Computational notebook: a minibinder against a sigma-70 family sigma factor

The target was a sigma-70 family RNA polymerase sigma factor from Alteromonadales, possibly a single domain of it. Proteins of this family guide RNA polymerase to promoters.

Target sequence: MSFRNDDQLMMDYGKRGDTAAFDILYQRYRKPLFGFIRQQLAEAPANEVFQECWEAIIAQASGYHPSGSFRSFIYTICRRRISDYWRKQIPHEQHHDDDSEINSQSSGAPNPEQIQLQQATESIILMCVGKLPKKQQDVFRLKQAGLAVDEISQQLHVSFETIKSRIRASYQQLRICWERHHD

The site was built from helices. Its nonpolar and aromatic part included Phe36, Ile125, Phe140, Ile167, Tyr171, Leu174 and Trp178; around these lay basic residues such as Arg71, Arg79, Lys143, Lys164, Arg168 and Arg175, with Glu122 an acidic exception. The binder was a 65-residue minibinder that met the site mainly through its helices 2 and 3 and the loop between them.

Starting sequence: MDELLELLKNATTSKERRKYFKELIDDIFDTPENGGDDPDIIVEAMSILAQAIAVLKEAEEEEFR

In silico complex, binder last:
């Protein structure tokens, strides 16, 4: 079984046009990358973002530097594309979901019963994030995608101070939720 | 916090990632300045938490393979 590490494969593709090397990278990452996107997006937008991610990876291949992990490179691109999707949706997706249910509802929260009965730290934190009000969840997801506060402020059309206030509120609510559910 | 995040990012086993994630969560919530009035400290702590969650989700997807 031939083994080239991911950096070598990407360099072979980006510098020499080795499409077989790219096919190997695609097969290694297509399922885990799509699964990562699907944890954050519904199926239709996940398919769109998945395609955009691979297009961006291809577009950046000729400038790829093997100084870092290829895995970090592609997940950074993927997180950025998910962020771009949410940026477009948040200003236009404020529709008629019930306000109180949106703010306190845990729909879209992780499914803790799919994890062992012991409440692992990650399960508790993901549950707590799911309980945040939607406006706080939106900011948190953009932070997960790597956006700075000023970028979030611009994308949501909300002041820098409002974003900081939402982050402070989410810290307080996560701390309370964490304290209630961990040992 | 930054040191624990780097250890989490570089962890090679699920056991190590769970350990470092728990330590990171404890550090974030047990550091009084993170709950104080300095918004830059709060923003940094929450950015680190958000990054840590992204690292765990990324690692979980790789384990499907």
């Amino acid at each position: 079984m031939s083994f080239r590490n991911d950096d070598q494969l990407m360099m072979d593709y980006g510098k020499r046009g080795d499409t077989a090397a790219f096919d190997i990278l695609y097969q290694r990452y297509r399922k885990p990358l799509f699964g990562f996107i699907r944890q954050q997006l519904a199926e239709a937008p996940a398919n769109e973002v998945f395609q955009e991610c691979w297009e961006a990876i291809i577009a950046q291949a000729s400038g790829y530097h093997p100084s870092g992990s290829f895995r970090s490179f592609i997940y950074t691109i993927c997180r950025r594309r998910i962020s771009d999707y949410w940026r477009k949706q948040i200003p236009h997706e404020q529709h008629h979901d019930d306000d109180s249910e949106i703010n306190s509802q845990s729909s879209g929260a992780p499914n803790p019963e799919q994890i062992q009965l012991q409440q692992a730290t990650e399960s508790i934190i993901l549950m707590c994030v799911g309980k945040l009000p939607k406006k706080q969840q939106d900011v948190f997801r953009l932070k997960q995608a790597g956006l700075a506060v000023d970028e979030i402020s611009q994308q949501l059309h909300v002041s820098f101070e409002t974003i900081k206030s939402r982050i402070r509120a989410s810290y307080q609510q996560l701390r309370i939720c964490w304290e209630r559910h961990h040992d | 916090m930054d040191e624990l995040l780097e250890l989490l990012k570089n962890a090679t086993t699920s056991k190590e990632r769970r350990k470092y994630f728990k330590e990171l969560i404890d550090d974030i919530f047990d550091t009084p300045e993170n709950g104080g009035d300095d918004p830059d400290i709060i923003v940094e702590a929450m950015s680190i938490l958000a990054q840590a969650i992204a690292v765990l989700k990324e690692a979980e997807e790789e384990e499907f393979r």

Structures and outcomes alike were computed, not measured: each effect came from comparing a prediction model's interface scores for the mutant and the parent sequence, the best design so far.

1. Flagging phenylalanine 21 to tyrosine (helix 2), alanine 50 to histidine (helix 3) and arginine 65 to glutamine (C-terminal end): predicted to be much looser than the parent sequence, which was kept. Phe21 had packed on the target's Thr121, Glu122 and Ile125; Tyr21 kept only Thr121. His50 held Ala50's contacts with Phe140, Lys143 and Gln144 and added a hydrogen bond to Gln144. The pose shifted, and Leu49 lost Phe140. Tyrosine's added polarity may have suited the spot by Ile125 poorly, though the swaps were not separated.

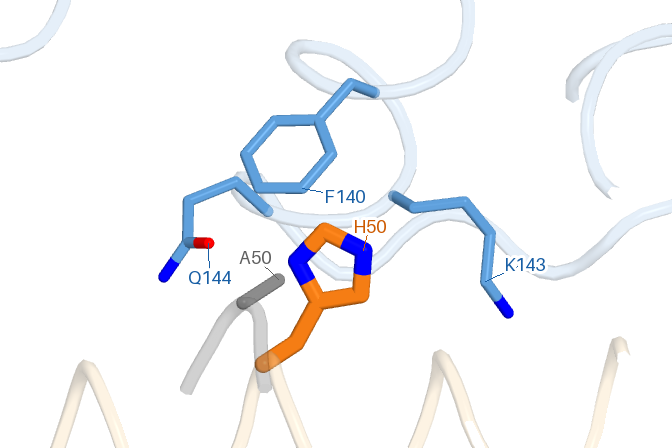
The alanine 50 to histidine swap, old side chain gray and new one orange, with the target's Phe140, Lys143 and Gln144 in blue. These views use one predicted model apiece and draw its polar contacts as dashes; the text follows the consensus of the predictions, so the two can differ.

2. Were the binder to take on arginine 18 to lysine, phenylalanine 21 to glutamate and lysine 57 to serine, the predicted result would be a large loss of binding. The parent sequence stayed. Arg18 had only grazed Glu122, and Lys57 had lightly touched Gln39, Leu126 and Gln144, whereas Phe21 was well packed. The mutant's pose was too uncertain to read new contacts. A charged glutamate in place of Phe21, close to the target's own Glu122, was a plausible cause.

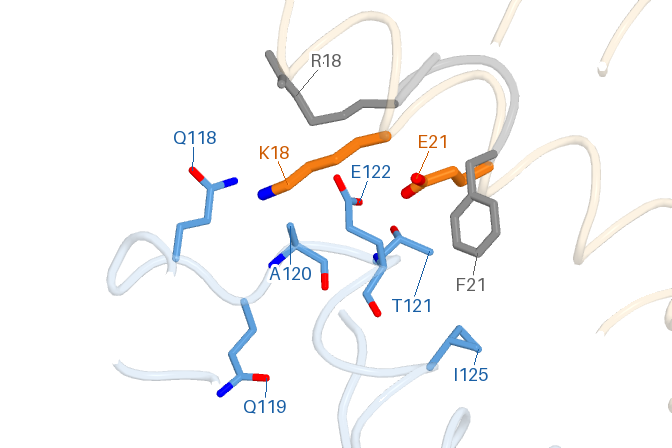
The phenylalanine 21 to glutamate and arginine 18 to lysine swaps, laid onto the parent's pose, near the target's Thr121, Glu122 and Ile125.

3. In silico, the affinity of the mutant with alanine 50 to isoleucine and isoleucine 53 to methionine, both in helix 3, declined relative to the parent sequence, which was retained. Ile50 still packed on Phe140, Lys143 and Gln144, and Met53 added Leu126 to Ile125 and Phe140. But the pose shifted, costing Ile25 its contact with Thr121 and Leu49 its contact with Phe140. The bulkier residue at 50 may have forced that shift.

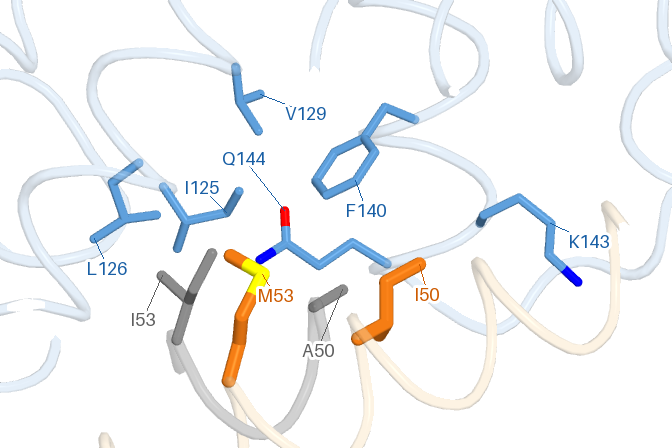
The isoleucine 53 to methionine and alanine 50 to isoleucine swaps, with the target's Ile125, Leu126, Phe140, Lys143 and Gln144.

4. On the matter of valine 43 to methionine, alanine 54 to leucine and glutamate 61 to phenylalanine, all in helix 3, binding was predicted to be essentially unaffected, and the parent sequence stood. Met43 traded Val149 for Lys164 while keeping Ile167. Leu54 packed on Phe36, Arg79 and Gln144, which Ala54 had hardly reached; Phe61 added Phe36 and Gln39 to Pro32 and Gly35. Meanwhile Asp37 and Asp40 lost their salt bridges with Arg168 and Lys164. Nonpolar gains may have offset the lost charge pairs.

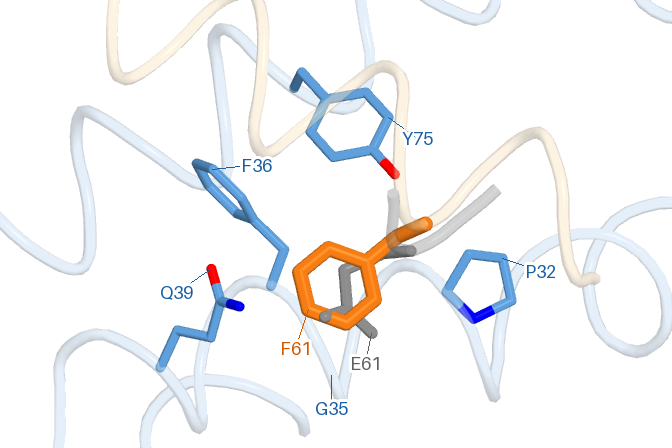
The glutamate 61 to phenylalanine swap, with the target's Pro32, Gly35, Phe36, Gln39 and Tyr75.

5. Flagging isoleucine 25 to aspartate (helix 2), methionine 46 to isoleucine and glutamate 62 to proline (both helix 3): predicted to be much looser than the parent sequence, which remained in place. Ile25 had packed on Thr121, Ile125 and Trp178, Met46 on Ile167 and Tyr171, and Glu62 had paired with Arg71. No reliable pose emerged for the mutant. Aspartate's charge was probably a poor match for Ile125 and Trp178, but losing the Arg71 salt bridge could also have contributed.

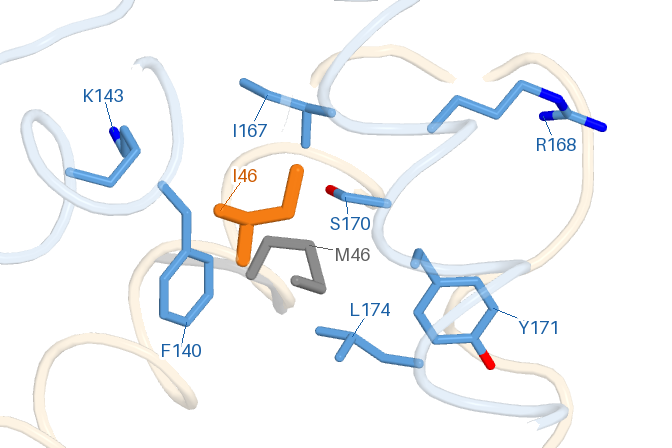
The methionine 46 to isoleucine swap, laid onto the parent's pose, near the target's Phe140, Ile167 and Tyr171.

6. Were the binder to take on aspartate 37 to asparagine, in the loop, and arginine 65 to glutamine, the predicted result would be no real change in binding. The parent sequence was not replaced. Asp37 had formed a salt bridge with Arg168; neutral Asn37 made no steady contact. Residue 65 touched the target only lightly before and after. Asn34 also lost Tyr171, and Pro39 lost Lys164. The Asp37 charge pair may have contributed little overall.

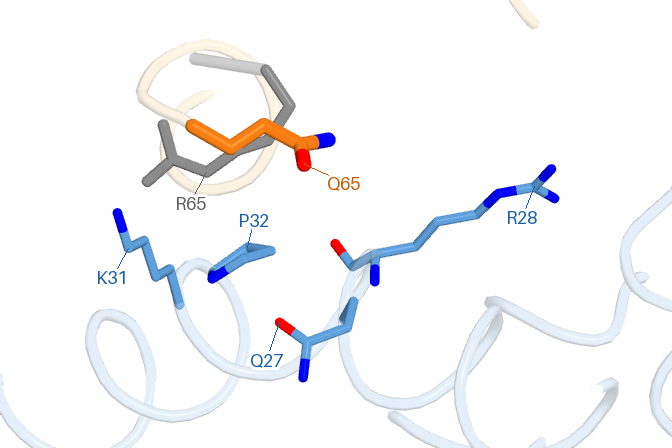
The arginine 65 to glutamine swap, with the target's Gln27, Arg28, Lys31 and Pro32.

7. In silico, the affinity of the mutant with phenylalanine 29 to proline (helix 2) and glutamate 58 to tryptophan (helix 3) declined sharply relative to the parent sequence, which was kept. Phe29 had packed on Tyr171, Leu174, Arg175 and Trp178; Glu58 had formed salt bridges with Arg71 and Arg79 and packed on Tyr75. The mutant's pose could not be trusted. Proline tends to disrupt helices, and tryptophan cannot replace glutamate's charge, so either swap could have been responsible.

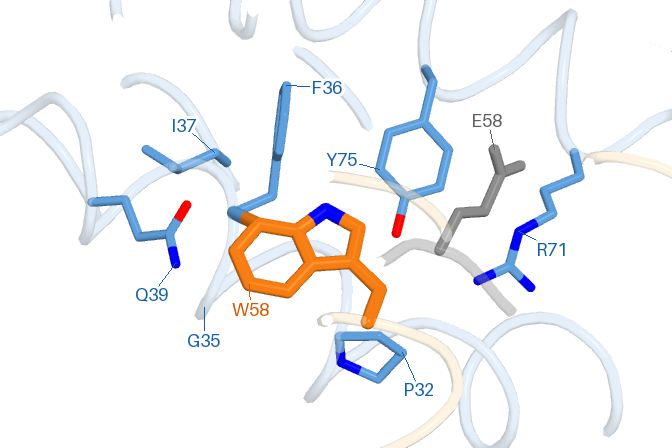
The glutamate 58 to tryptophan swap, with the target's Phe36, Arg71 and Tyr75.

8. On the matter of phenylalanine 21 to isoleucine, asparagine 34 to glutamine and isoleucine 53 to valine, binding was predicted to suffer badly, so the parent sequence carried on. Phe21 had packed on Thr121, Glu122 and Ile125, Asn34 on Tyr171, and Ile53 on Ile125 and Phe140. Again the model settled on no dependable pose. Ile21 was nonpolar but lacked the aromatic ring, which may have mattered; the three swaps remained entangled.

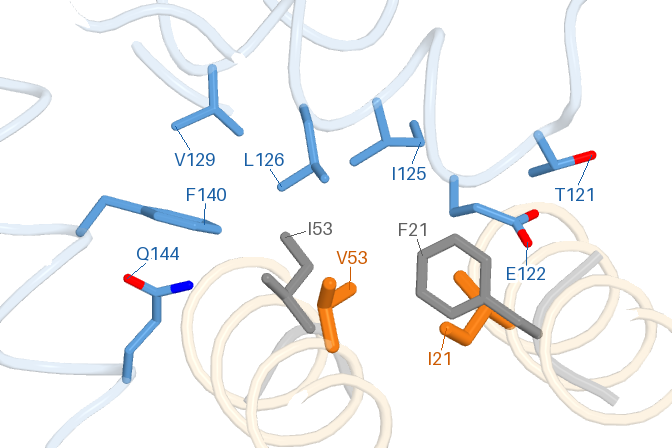
The isoleucine 53 to valine and phenylalanine 21 to isoleucine swaps, laid onto the parent's pose, near the target's Thr121, Glu122, Ile125 and Phe140.

9. Flagging isoleucine 25 to valine (helix 2) and glutamate 61 to alanine (helix 3): predicted to be tighter than the parent sequence, and carried forward as the new parent. Val25 kept all of Ile25's contacts, with Thr121, Ile125 and Trp178. Ala61 still packed on Pro32 and exchanged Gly35 for Phe36. The gain came despite the loss of Asp37's salt bridge with Arg168. A small nonpolar residue may have suited Pro32 and Phe36 better than a charged one, though the swaps were not tested apart.

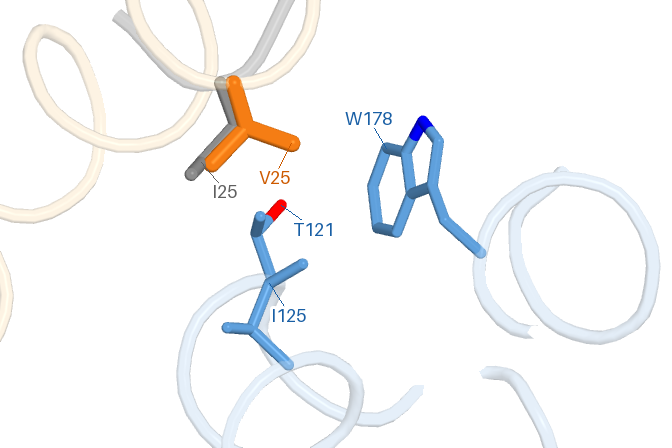
The isoleucine 25 to valine swap, with the target's Thr121, Ile125 and Trp178.

10. Were the binder to take on isoleucine 28 to tryptophan (helix 2) and alanine 59 to phenylalanine (helix 3), the predicted result would be little or no change in binding. The parent sequence from mutant 9 stayed. Trp28 packed on Tyr171 and Phe59 on Arg71, where the smaller residues had only brushed them. In exchange, Phe29 and Ile42 lost Tyr171, and Val43 lost Ile167. The new aromatic contacts may simply have displaced older ones.

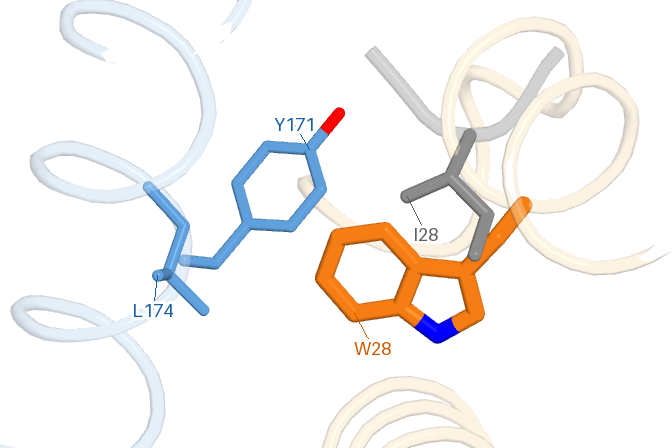
The isoleucine 28 to tryptophan swap, with the target's Tyr171 and Leu174.

11. In silico, the affinity of the mutant with phenylalanine 29 to leucine and alanine 50 to proline declined sharply relative to the parent sequence, which was retained. Both new residues kept their predecessors' contacts: Leu29 with Tyr171, Leu174, Arg175 and Trp178, Pro50 with Phe140, Lys143 and Gln144. Elsewhere, Arg18 lost Glu122, Phe21 lost Ile125 and Lys22 lost Thr121. Those losses looked modest for so large a drop; proline's strain on helix 3 was one possible cause.

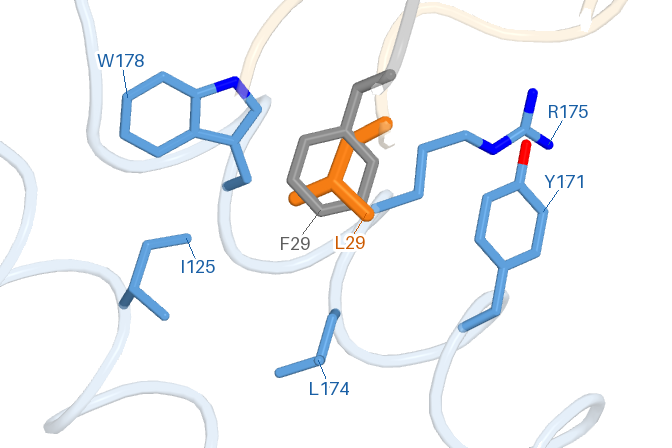
The phenylalanine 29 to leucine swap, with the target's Ile125, Tyr171, Leu174, Arg175 and Trp178.

12. On the matter of phenylalanine 21 to leucine and phenylalanine 29 to lysine, both in helix 2, binding was predicted to suffer badly, and the parent sequence held. Phe21 had packed on Thr121, Glu122 and Ile125, and Phe29 on Tyr171, Leu174, Arg175 and Trp178. The mutant gave no trustworthy pose. Lysine at 29 would have put a positive charge near Arg175 in place of an aromatic ring, a likely but unisolated problem.

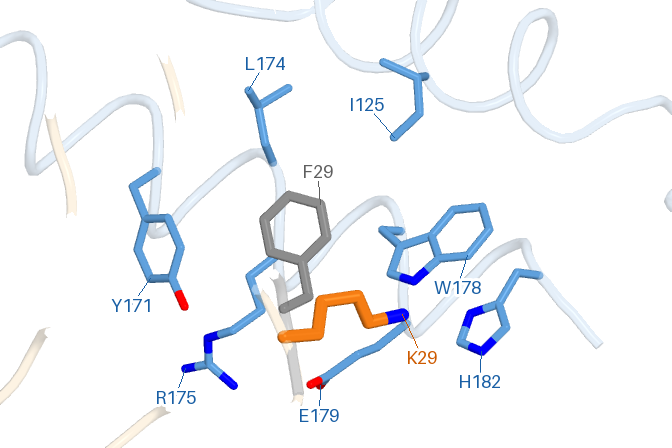
The phenylalanine 29 to lysine swap, laid onto the parent's pose, near the target's Tyr171, Leu174, Arg175 and Trp178.

13. Flagging proline 32 to valine (helix 2), valine 43 to isoleucine and methionine 46 to isoleucine (both helix 3): predicted to be tighter than the parent sequence, and adopted as the next parent. Val32 packed on Tyr171, where Pro32 had made no steady contact. Ile46 kept Ile167 and Tyr171 and gained Phe140. Ile43 exchanged Val149 and Ile167 for Lys164. Asp37 now paired with Arg175, while Ser47 lost a hydrogen bond to Lys143. Added nonpolar contact with Tyr171 and Phe140 may have helped, but the credit could not be divided.

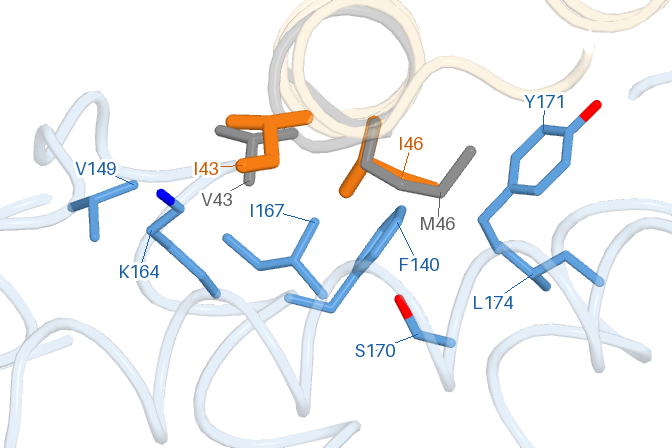
The methionine 46 to isoleucine and valine 43 to isoleucine swaps, with the target's Phe140, Lys164, Ile167 and Tyr171.

14. Were the binder to take on lysine 22 to glutamate, aspartate 26 to isoleucine and lysine 57 to glutamine, the predicted result would be no clear change in binding. The parent sequence from mutant 13 remained. Glu22 still packed on Thr121, and Ile26 grazed Trp178 much as Asp26 had. Gln57 kept Phe36 and added a hydrogen bond to Gln144. With the contacts so well preserved, a near-even result was unsurprising.

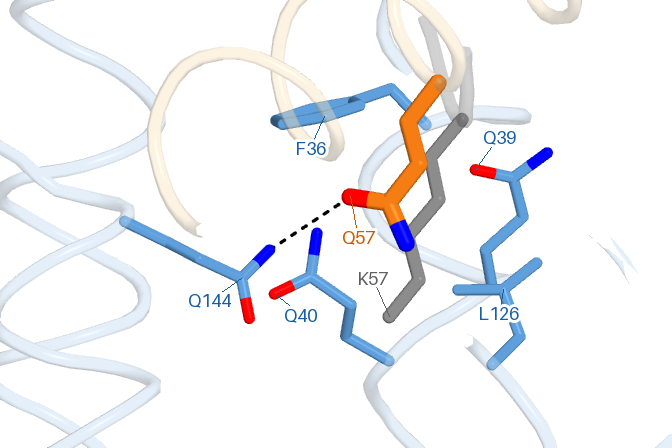
The lysine 57 to glutamine swap, with the target's Phe36, Gln39, Leu126 and Gln144.

15. In silico, the affinity of the mutant with isoleucine 53 to valine and lysine 57 to glutamine, both in helix 3, declined relative to the parent sequence, which was kept. Ile53 had packed on Leu126 and Phe140; Val53 made only light contact with Ile125, Leu126 and Gln144. Gln57 exchanged Phe36 for Gln39 and formed a hydrogen bond to Gln144. Val25 also lost Thr121. Valine's smaller side chain may have left the Phe140 contact unfilled.

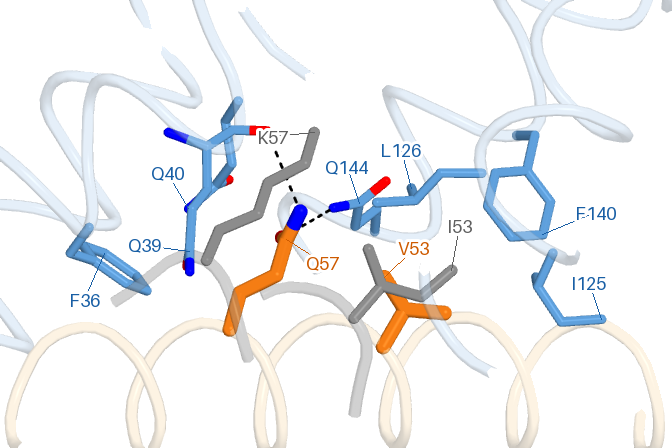
The lysine 57 to glutamine and isoleucine 53 to valine swaps, with the target's Phe36, Gln39, Leu126, Phe140 and Gln144.

16. On the matter of lysine 22 to glutamate and isoleucine 53 to valine, binding was predicted to be about level, so the parent sequence stayed. Glu22 again packed on Thr121. This time Val53 kept Leu126 and Phe140 and added Gln144, although Glu58 lost its salt bridge with Arg71. The retained nonpolar contacts may explain why valine was better tolerated here than in mutant 15.

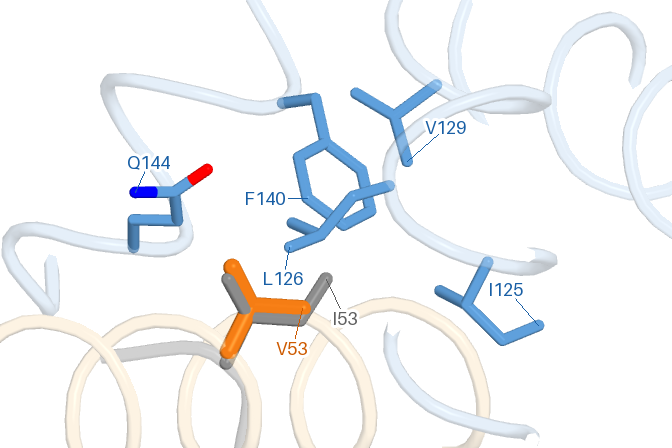
The isoleucine 53 to valine swap, with the target's Ile125, Leu126, Phe140 and Gln144.

17. Flagging valine 25 to tyrosine (helix 2) and aspartate 37 to serine (loop): predicted to be much looser than the parent sequence, which was left unchanged. Val25 had packed on Thr121, Ile125 and Trp178, and Asp37 had formed a salt bridge with Arg175. No confident placement was obtained. Tyrosine was probably too large for the space valine had filled, though the lost charge at 37 was not ruled out.

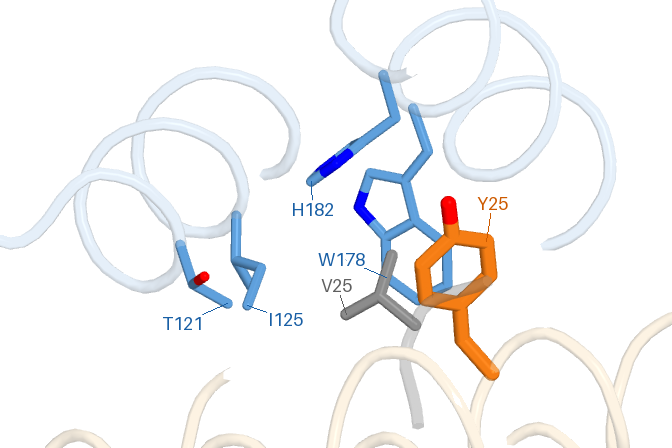
The valine 25 to tyrosine swap, with the target's Thr121, Ile125 and Trp178.

The best design overall was therefore mutant 13, which also carried the two swaps from mutant 9. It was predicted to bind better than the starting design; whether it binds in reality is unknown.

Final sequence: MDELLELLKNATTSKERRKYFKELVDDIFDTVENGGDDPDIIIEAISILAQAIAVLKEAEAEEFR

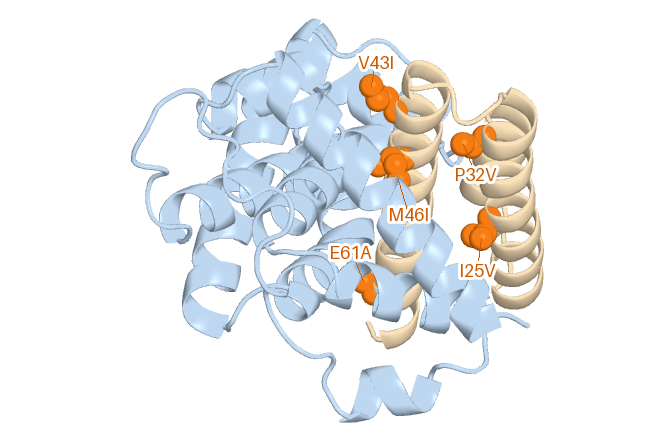
The whole final complex, target pale blue and binder pale orange, with the side chains that differ from the start as orange spheres.

What this target wants from a binder, as far as the predictions favor anything, was a nonpolar core flanked by acidic residues. In helix 2, phenylalanine was favored at 21, against Thr121, Glu122 and Ile125, and at 29, against Tyr171, Leu174, Arg175 and Trp178. Every replacement tried at either position came with a large predicted loss, though always alongside other swaps. Position 25 favored a compact nonpolar residue: valine appeared in an improved mutant, while aspartate and tyrosine appeared in poor ones. Valine at 32 supplied a contact with Tyr171.

In helix 3, isoleucine at 46 met Phe140, Ile167 and Tyr171 in the best design; its earlier failure came in company with aspartate 25 and proline 62. Isoleucine was the safer choice at 53, since valine's results varied with its partners. Small alanine was favored at 50, where histidine, isoleucine and proline all accompanied losses, and alanine also served well at 61, beside Phe36. Glutamates 58 and 62 suited the basic Arg71 and Arg79, but their replacements were never tested alone.

The surroundings were more forgiving. Glutamate at 22 was tolerated twice, and losing the charge at 37 cost little in mutant 6. The predictions advise against putting charge into the nonpolar core, proline within the contacting helices, or extra bulk at 25 and 50. Because swaps were tested in groups, these remain leanings, best checked one change at a time.